Q: The target is bacterial 50S ribosomal protein L29, and the binder is an 81-residue minibinder.

Target sequence: MKKYTQEELAGAIRAISSLASKCEKVRKKFAAGTSQHTLLKNRVRALRISLALLKNEKAKSCETGDS

Starting design: SPPEEIIEATVSVIESVLSGKKAEELKKRHRENAEKVIKKYDEEDAEAILGSQAFAIGVAAAEGSPDEVERPINELSEIAN

A model of the two together, with the target as the first chain:
Amino acid sequence: MKKYTQEELAGAIRAISSLASKCEKVRKKFAAGTSQHTLLKNRVRALRISLALLKNEKAKSCETGDS
Amino acid sequence: SPPEEIIEATVSVIESVLSGKKAEELKKRHRENAEKVIKKYDEEDAEAILGSQAFAIGVAAAEGSPDEVERPINELSEIAN
């Protein structure tokens, strides 16, 4: 797994969080049952899982630092 | 503009994992579908749609399987049409 800086992780967290919120708004504009709604629903879920993993990685890197 | 910036970032990701004729085909396909999205949806919705596709393409590229970027590129056509 690649090692990322705190700044890189923070930027990724901001970008993924923003994208998930915007994607959820668009999802709600499509009718349930359409392929567009299902695709965006799955995208929002994937983005939120990724966001949680990024936050854990950032906290883990910060917690283990000695300085 | 945010949607156009997202298109160029996505094209760069495709170039990072593919080369030659296949890369040119997928970049062209993505640009054509992305332009349709920009014309069909307002700027905020286009940004969200294109951003979600850039995410999917980036994940596929990061997993080290270049052929897997083709699937999310083709999925954009479902939204564009």

How does this design sit on the target?

A: Binder helix 3 lies against the target's helices, with F55 on target I16, A46, L47 and S50, and I49 on target V26. Binder S52, Q53 and A56, along with E75 from helix 4, gather around target R43. Binder I79 rests on target L39, while binder E44, D45 and E47 pair with target lysines. All structures and outcomes here are computed predictions, not measurements.

Q: What does the binder mutation E63A do in helix 3?

A: It ranks better and becomes the current lead. Neither side chain keeps in touch with the target. Elsewhere, binder S52 gains a hydrogen bond to target R43 and binder E47 loses its salt bridge to target K22, a trade that does not clearly explain the gain.

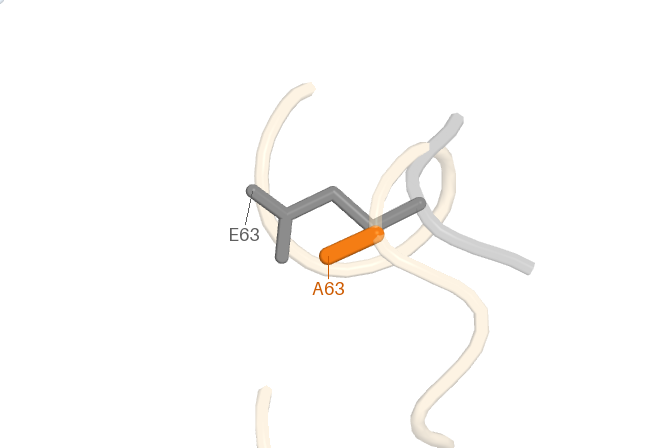
E63A, with the old side chain gray and the new one orange; target residues, blue in close-ups, are too distant to appear here. The close-ups each come from a single predicted structure, whose polar contacts are dashed; the text follows the consensus of the predictions, so the two can differ.

Q: And E68Q, in helix 4?

A: It comes out ahead in the prediction and is kept. The mutation removes a negative charge, but neither residue makes lasting contact with the target, so the contacts offer no explanation.

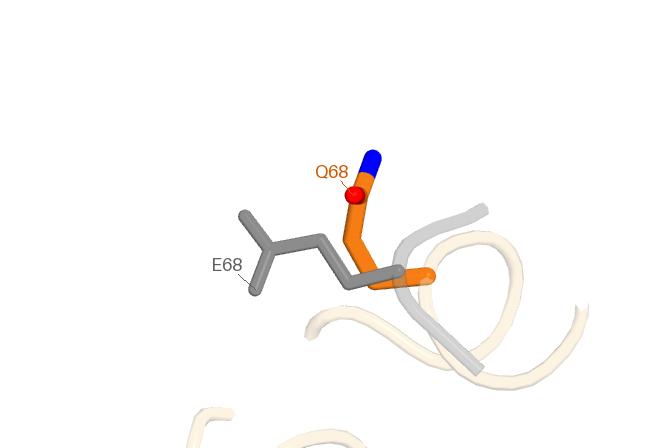
E68Q, with no target residue near enough to show.

Q: How does Q53H, in helix 3, fare?

A: It brings a large predicted gain and joins the current lead. Histidine hydrogen-bonds to target R43, as glutamine does. Binder S52 loses its hydrogen bonds to that arginine, and binder A48 loses contact with target C23. The stiffer ring may hold the bond from position 53 in a better geometry, though that is only an inference.

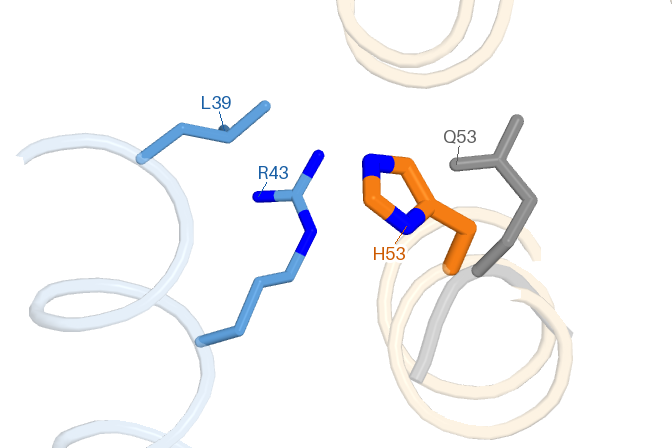
Q53H beside target L39 and R43.

Q: What about E44K, near the start of helix 3?

A: It ranks far worse and is dropped. In the current lead, binder E44 only grazes target K22, and lysine finds no regular partner. Binder D45 and S52 add contact with target K29 and C23, respectively. A positive charge may be unwelcome beside this lysine-rich stretch of the target.

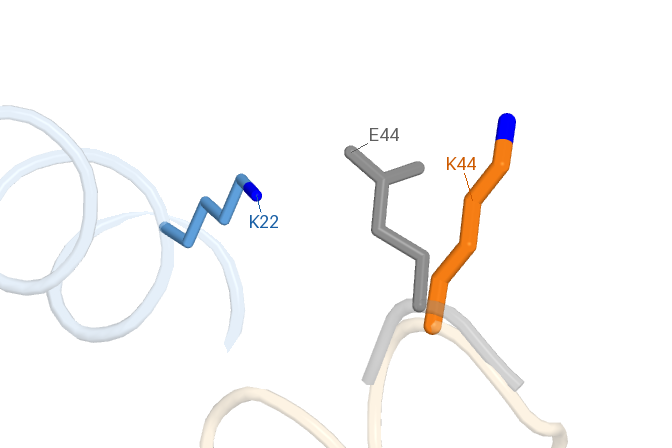
E44K near target K22.

Q: What happens with E75V, in helix 4?

A: The predicted loss is large, so E75 stays. This binder glutamate lies against target L39 and forms a salt bridge with target R43. Valine cannot supply that charge, a likely cost, but the variant's placement is too uncertain to describe its contacts.

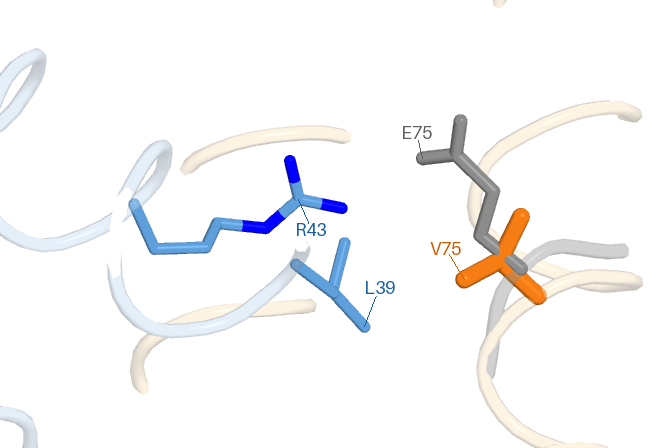
E75V with target L39 and R43.

Q: How does G51A+I79F, spanning helices 3 and 4, compare?

A: The pair ranks better, and both mutations carry forward. Binder A51 rests on target L19, which glycine hardly reaches. Binder F79 keeps isoleucine's contacts with target Q36, L39 and L40 and adds target F30, while binder E78 settles against target S35 and L39. Fuller nonpolar packing plausibly helps, but this trial cannot credit either mutation alone.

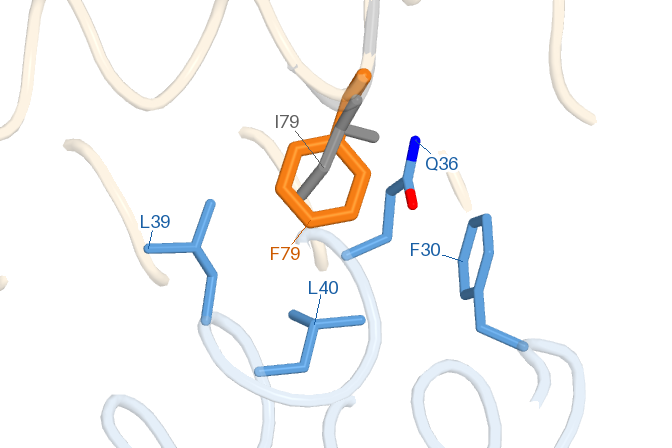
I79F among target F30, Q36, L39 and L40.

Q: What does I49F do in helix 3?

A: It comes out far behind in the prediction and is discarded. Binder I49 touches target V26; phenylalanine also reaches target F30 and L40, while binder E78 loses its packing against target S35. The ring may crowd a patch that binder F79 already occupies. More contact need not mean a better fit.

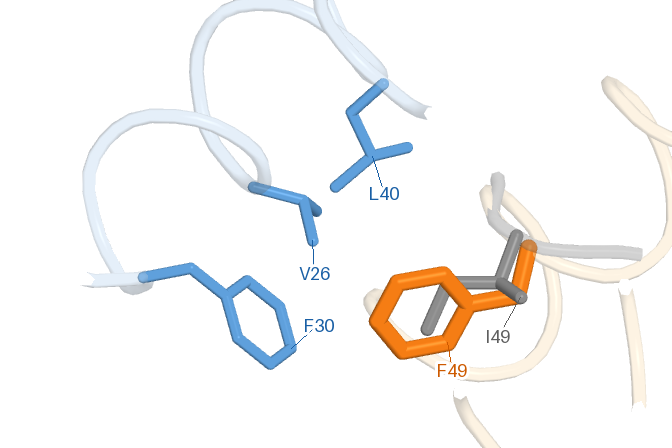
I49F with target V26, F30 and L40.

Q: And I49G?

A: That ranks far worse, leaving I49 in place. The variant cannot be positioned reliably. Glycine removes the side chain that meets target V26 and tends to destabilize helices. Taken with I49F, this suggests a position suited to a medium-sized hydrophobic residue.

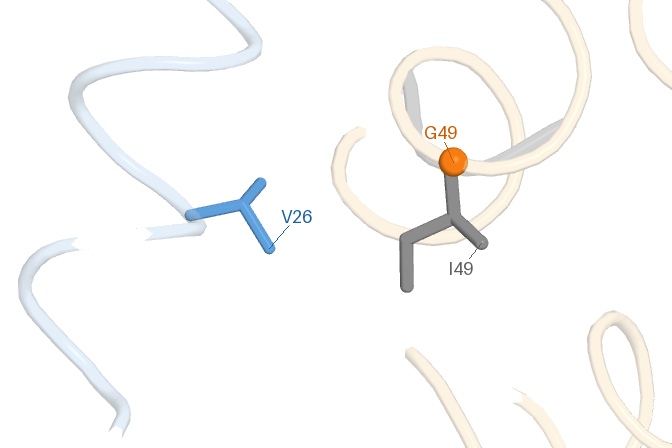
I49G beside target V26.

Q: How does E75V fare now that the current lead includes G51A+I79F?

A: It is a predicted loss, and glutamate is retained. Valine keeps the contact with target L39 but gives up the salt bridge to target R43. Binder S52 gains a backbone hydrogen bond to that arginine, apparently too little compensation. Both E75V trials point toward the value of the charge pair.

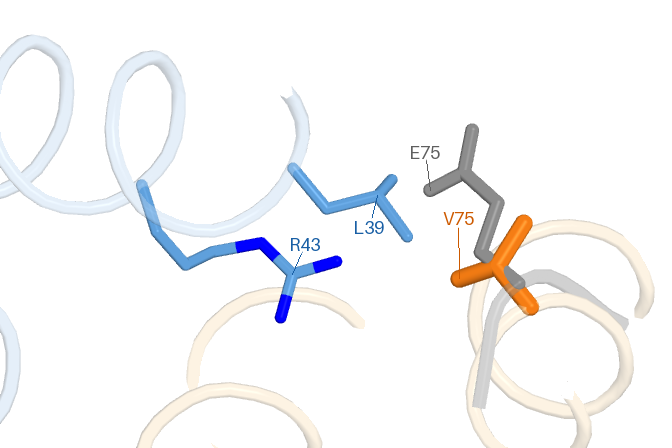
E75V next to target L39 and R43.

Q: What about A56V, in helix 3?

A: It ranks worse and is set aside. Either residue lies against target R43, and binder F55 gains contact with target S50, so no lost contact accounts for the result. Branched valine may fit this spot, or the helix itself, less comfortably than alanine.

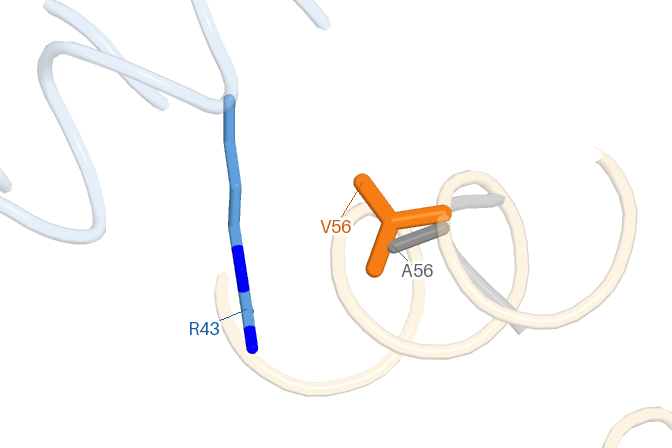
A56V beside target R43.

Q: What comes of D45Y+E78Q, in helices 3 and 4?

A: A large predicted loss, so neither is kept. Binder Y45 lies across target K25, V26 and K29 but lacks aspartate's salt bridge to K29. Binder Q78 preserves the hydrogen bonds to target S35 and Q36 and the contact with target L39, though it packs less against S35. Removing negative charge near a basic surface may hurt, but the mutations' effects cannot be separated.

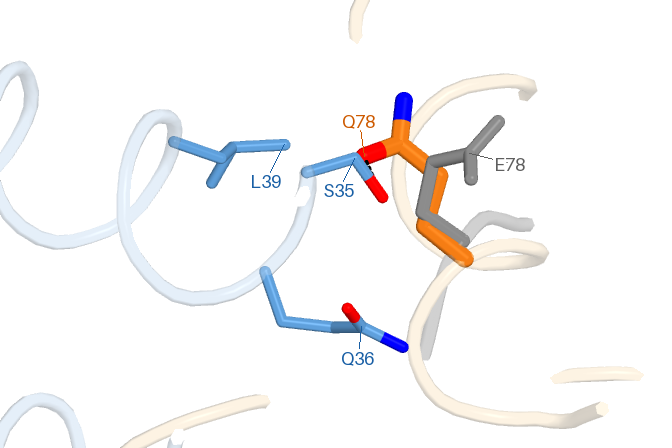
E78Q with target S35, Q36 and L39.

Q: How does S52I, in helix 3, do?

A: It comes out far behind in the prediction, and serine stays. Binder S52 touches target R43, while isoleucine extends to target L19, C23 and L47 as well. Binder H53 then loses its hydrogen bond to target R43, and binder F55 loses target I16 and A46. The added bulk seems to displace its neighbors.

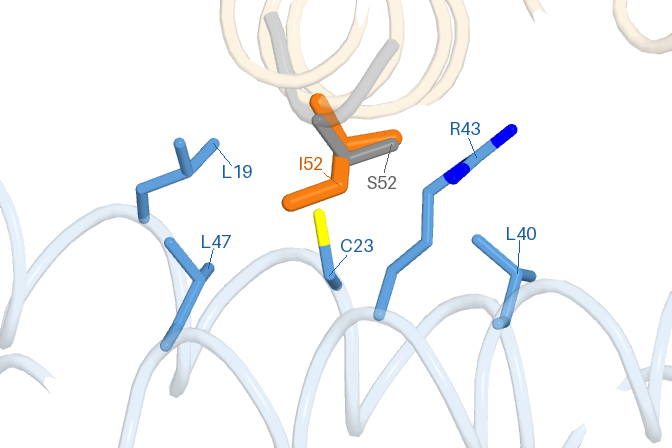
S52I among target L19, C23, L40, R43 and L47.

Q: And F79E, in helix 4?

A: It ranks far worse and is rejected. Binder F79 sits among target F30, Q36, L39 and L40, whereas the glutamate variant has no dependable modelled arrangement. Placing a charge in this mostly nonpolar patch is probably costly.

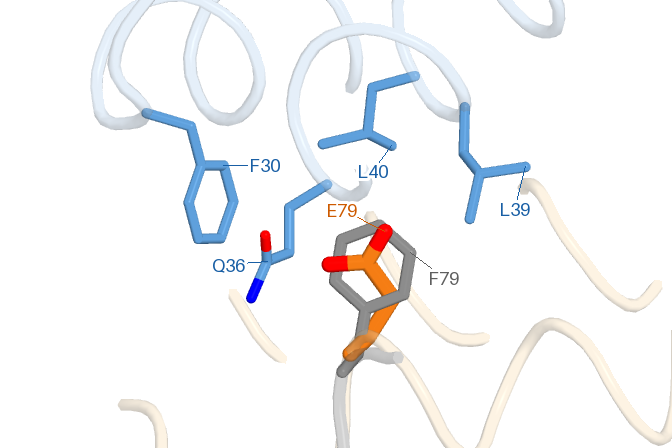
F79E with target F30, Q36, L39 and L40.

Q: What does F55I+E78Q give?

A: The prediction shows a large loss, and the current lead stands. The binder shifts: its residue 55 leaves target I16, A46 and L47 for target Y4, L53, L54 and E57, and its residue 78 loses hold of target S35, Q36 and L39. The aromatic ring may help set the binder's position, although this trial does not isolate it.

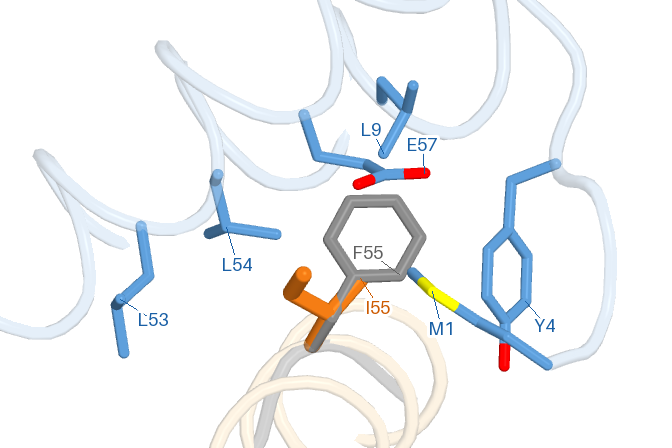
F55I, with the old binder overlaid on the new pose, near target Y4, L53, L54 and E57.

Q: How does F79W compare?

A: It comes out behind in the prediction, so phenylalanine remains. Tryptophan keeps target F30, Q36 and L40 but trades target L39 for V26, while binder S52 gains a backbone hydrogen bond to target R43. The chemistry is similar, but the larger ring may match the patch's shape less well.

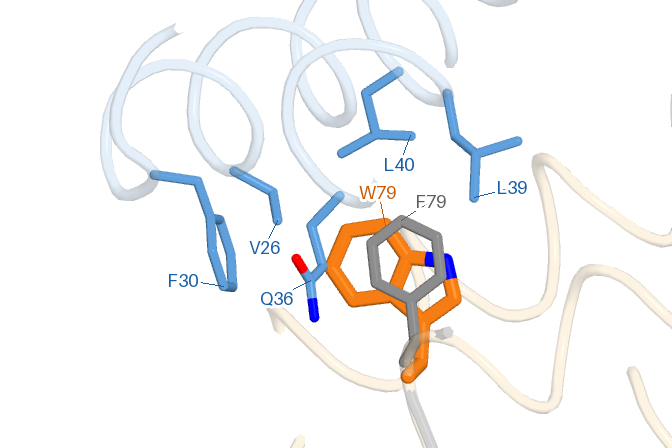
F79W among target V26, F30, Q36, L39 and L40.

Q: What about F79S?

A: It ranks far worse and is not kept. Serine only brushes target Q36, giving up the ring's contacts with target F30, L39 and L40. Binder H53 loses its hydrogen bond to target R43 and binder E78 its packing against target S35, though binder F55 gains target S50. Serine seems too small and polar here.

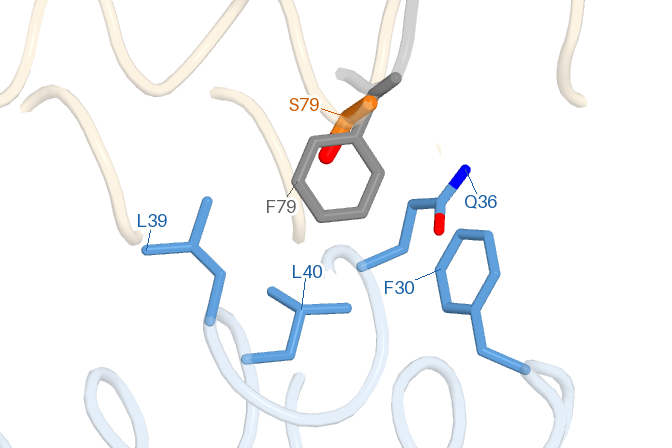
F79S with target F30, Q36, L39 and L40.

Q: What happens with Y41N+F55L, in a loop and helix 3?

A: The pair gives a large predicted loss and is dropped. Binder Y41 leans on target F30, whereas asparagine has no persistent contact. Binder L55 merely skims target I16, L19 and L47, in place of phenylalanine's firm seat on target I16, A46 and L47. Either missing ring, or both, could be responsible.

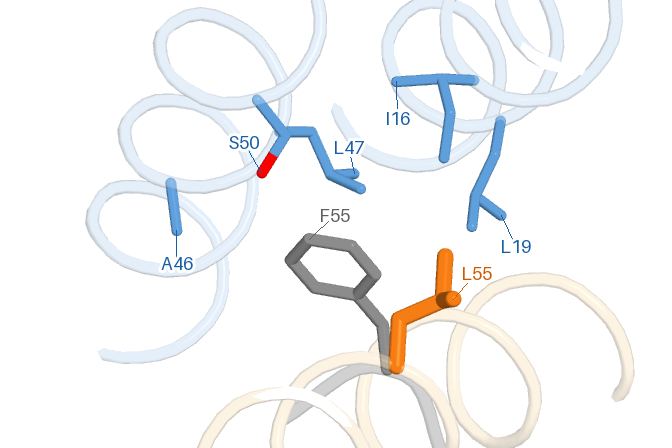
F55L near target I16, L19, A46, L47 and S50.

Q: And E47D+F79H, in helices 3 and 4?

A: It comes out far behind in the prediction, and neither mutation is retained. Binder residue 47 only grazes target K22 in either form. Binder H79 keeps target F30, Q36 and L40 but loses target L39. A smaller, more polar ring may suit the patch poorly, though E47D could contribute.

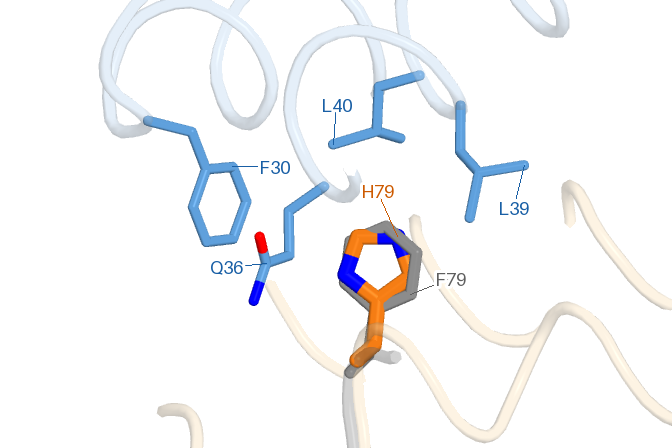
F79H among target F30, Q36, L39 and L40.

Q: Which design is best overall?

A: The one carrying G51A+Q53H+E63A+E68Q+I79F. It ranks far better than the starting design, and its interface is predicted with confidence.

Final design: SPPEEIIEATVSVIESVLSGKKAEELKKRHRENAEKVIKKYDEEDAEAILASHAFAIGVAAAAGSPDQVERPINELSEFAN

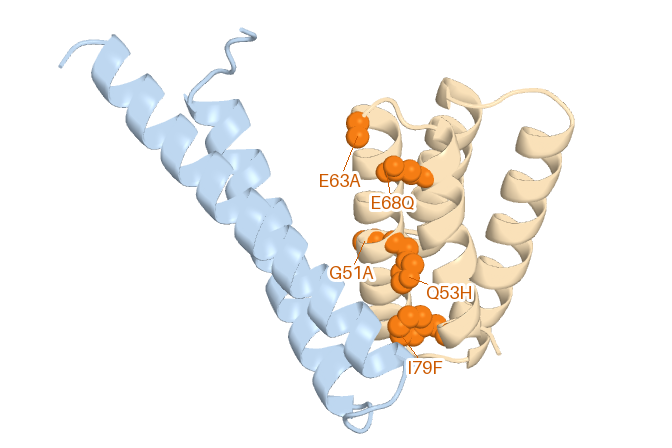
The final complex, with the target pale blue, the binder pale orange and side chains that differ from the start as orange spheres.

Q: What does this target want from a binder?

A: The predictions favor nonpolar packing on either side of a polar center at target R43. Phenylalanine at binder 55 covers target I16, A46 and L47, although its replacements appear only in paired mutations. Phenylalanine at binder 79 covers target F30, Q36, L39 and L40, and ranks above tryptophan, serine and glutamate. Around target R43, the favored binder offers H53 for a hydrogen bond, E75 for a salt bridge, and small residues at 52 and 56.

They also favor isoleucine at binder 49 against target V26, and glutamate over lysine at binder 44. Less certain support, from paired mutations, goes to binder Y41 on target F30, binder D45 opposite target K29, binder A51 on target L19 and binder E78 beside target S35. The changes to avoid, by these predictions, are positive charge near the target's lysines, extra bulk at binder 49, 52 or 56, glycine at binder 49, and polar residues in place of the binder's phenylalanine at 79.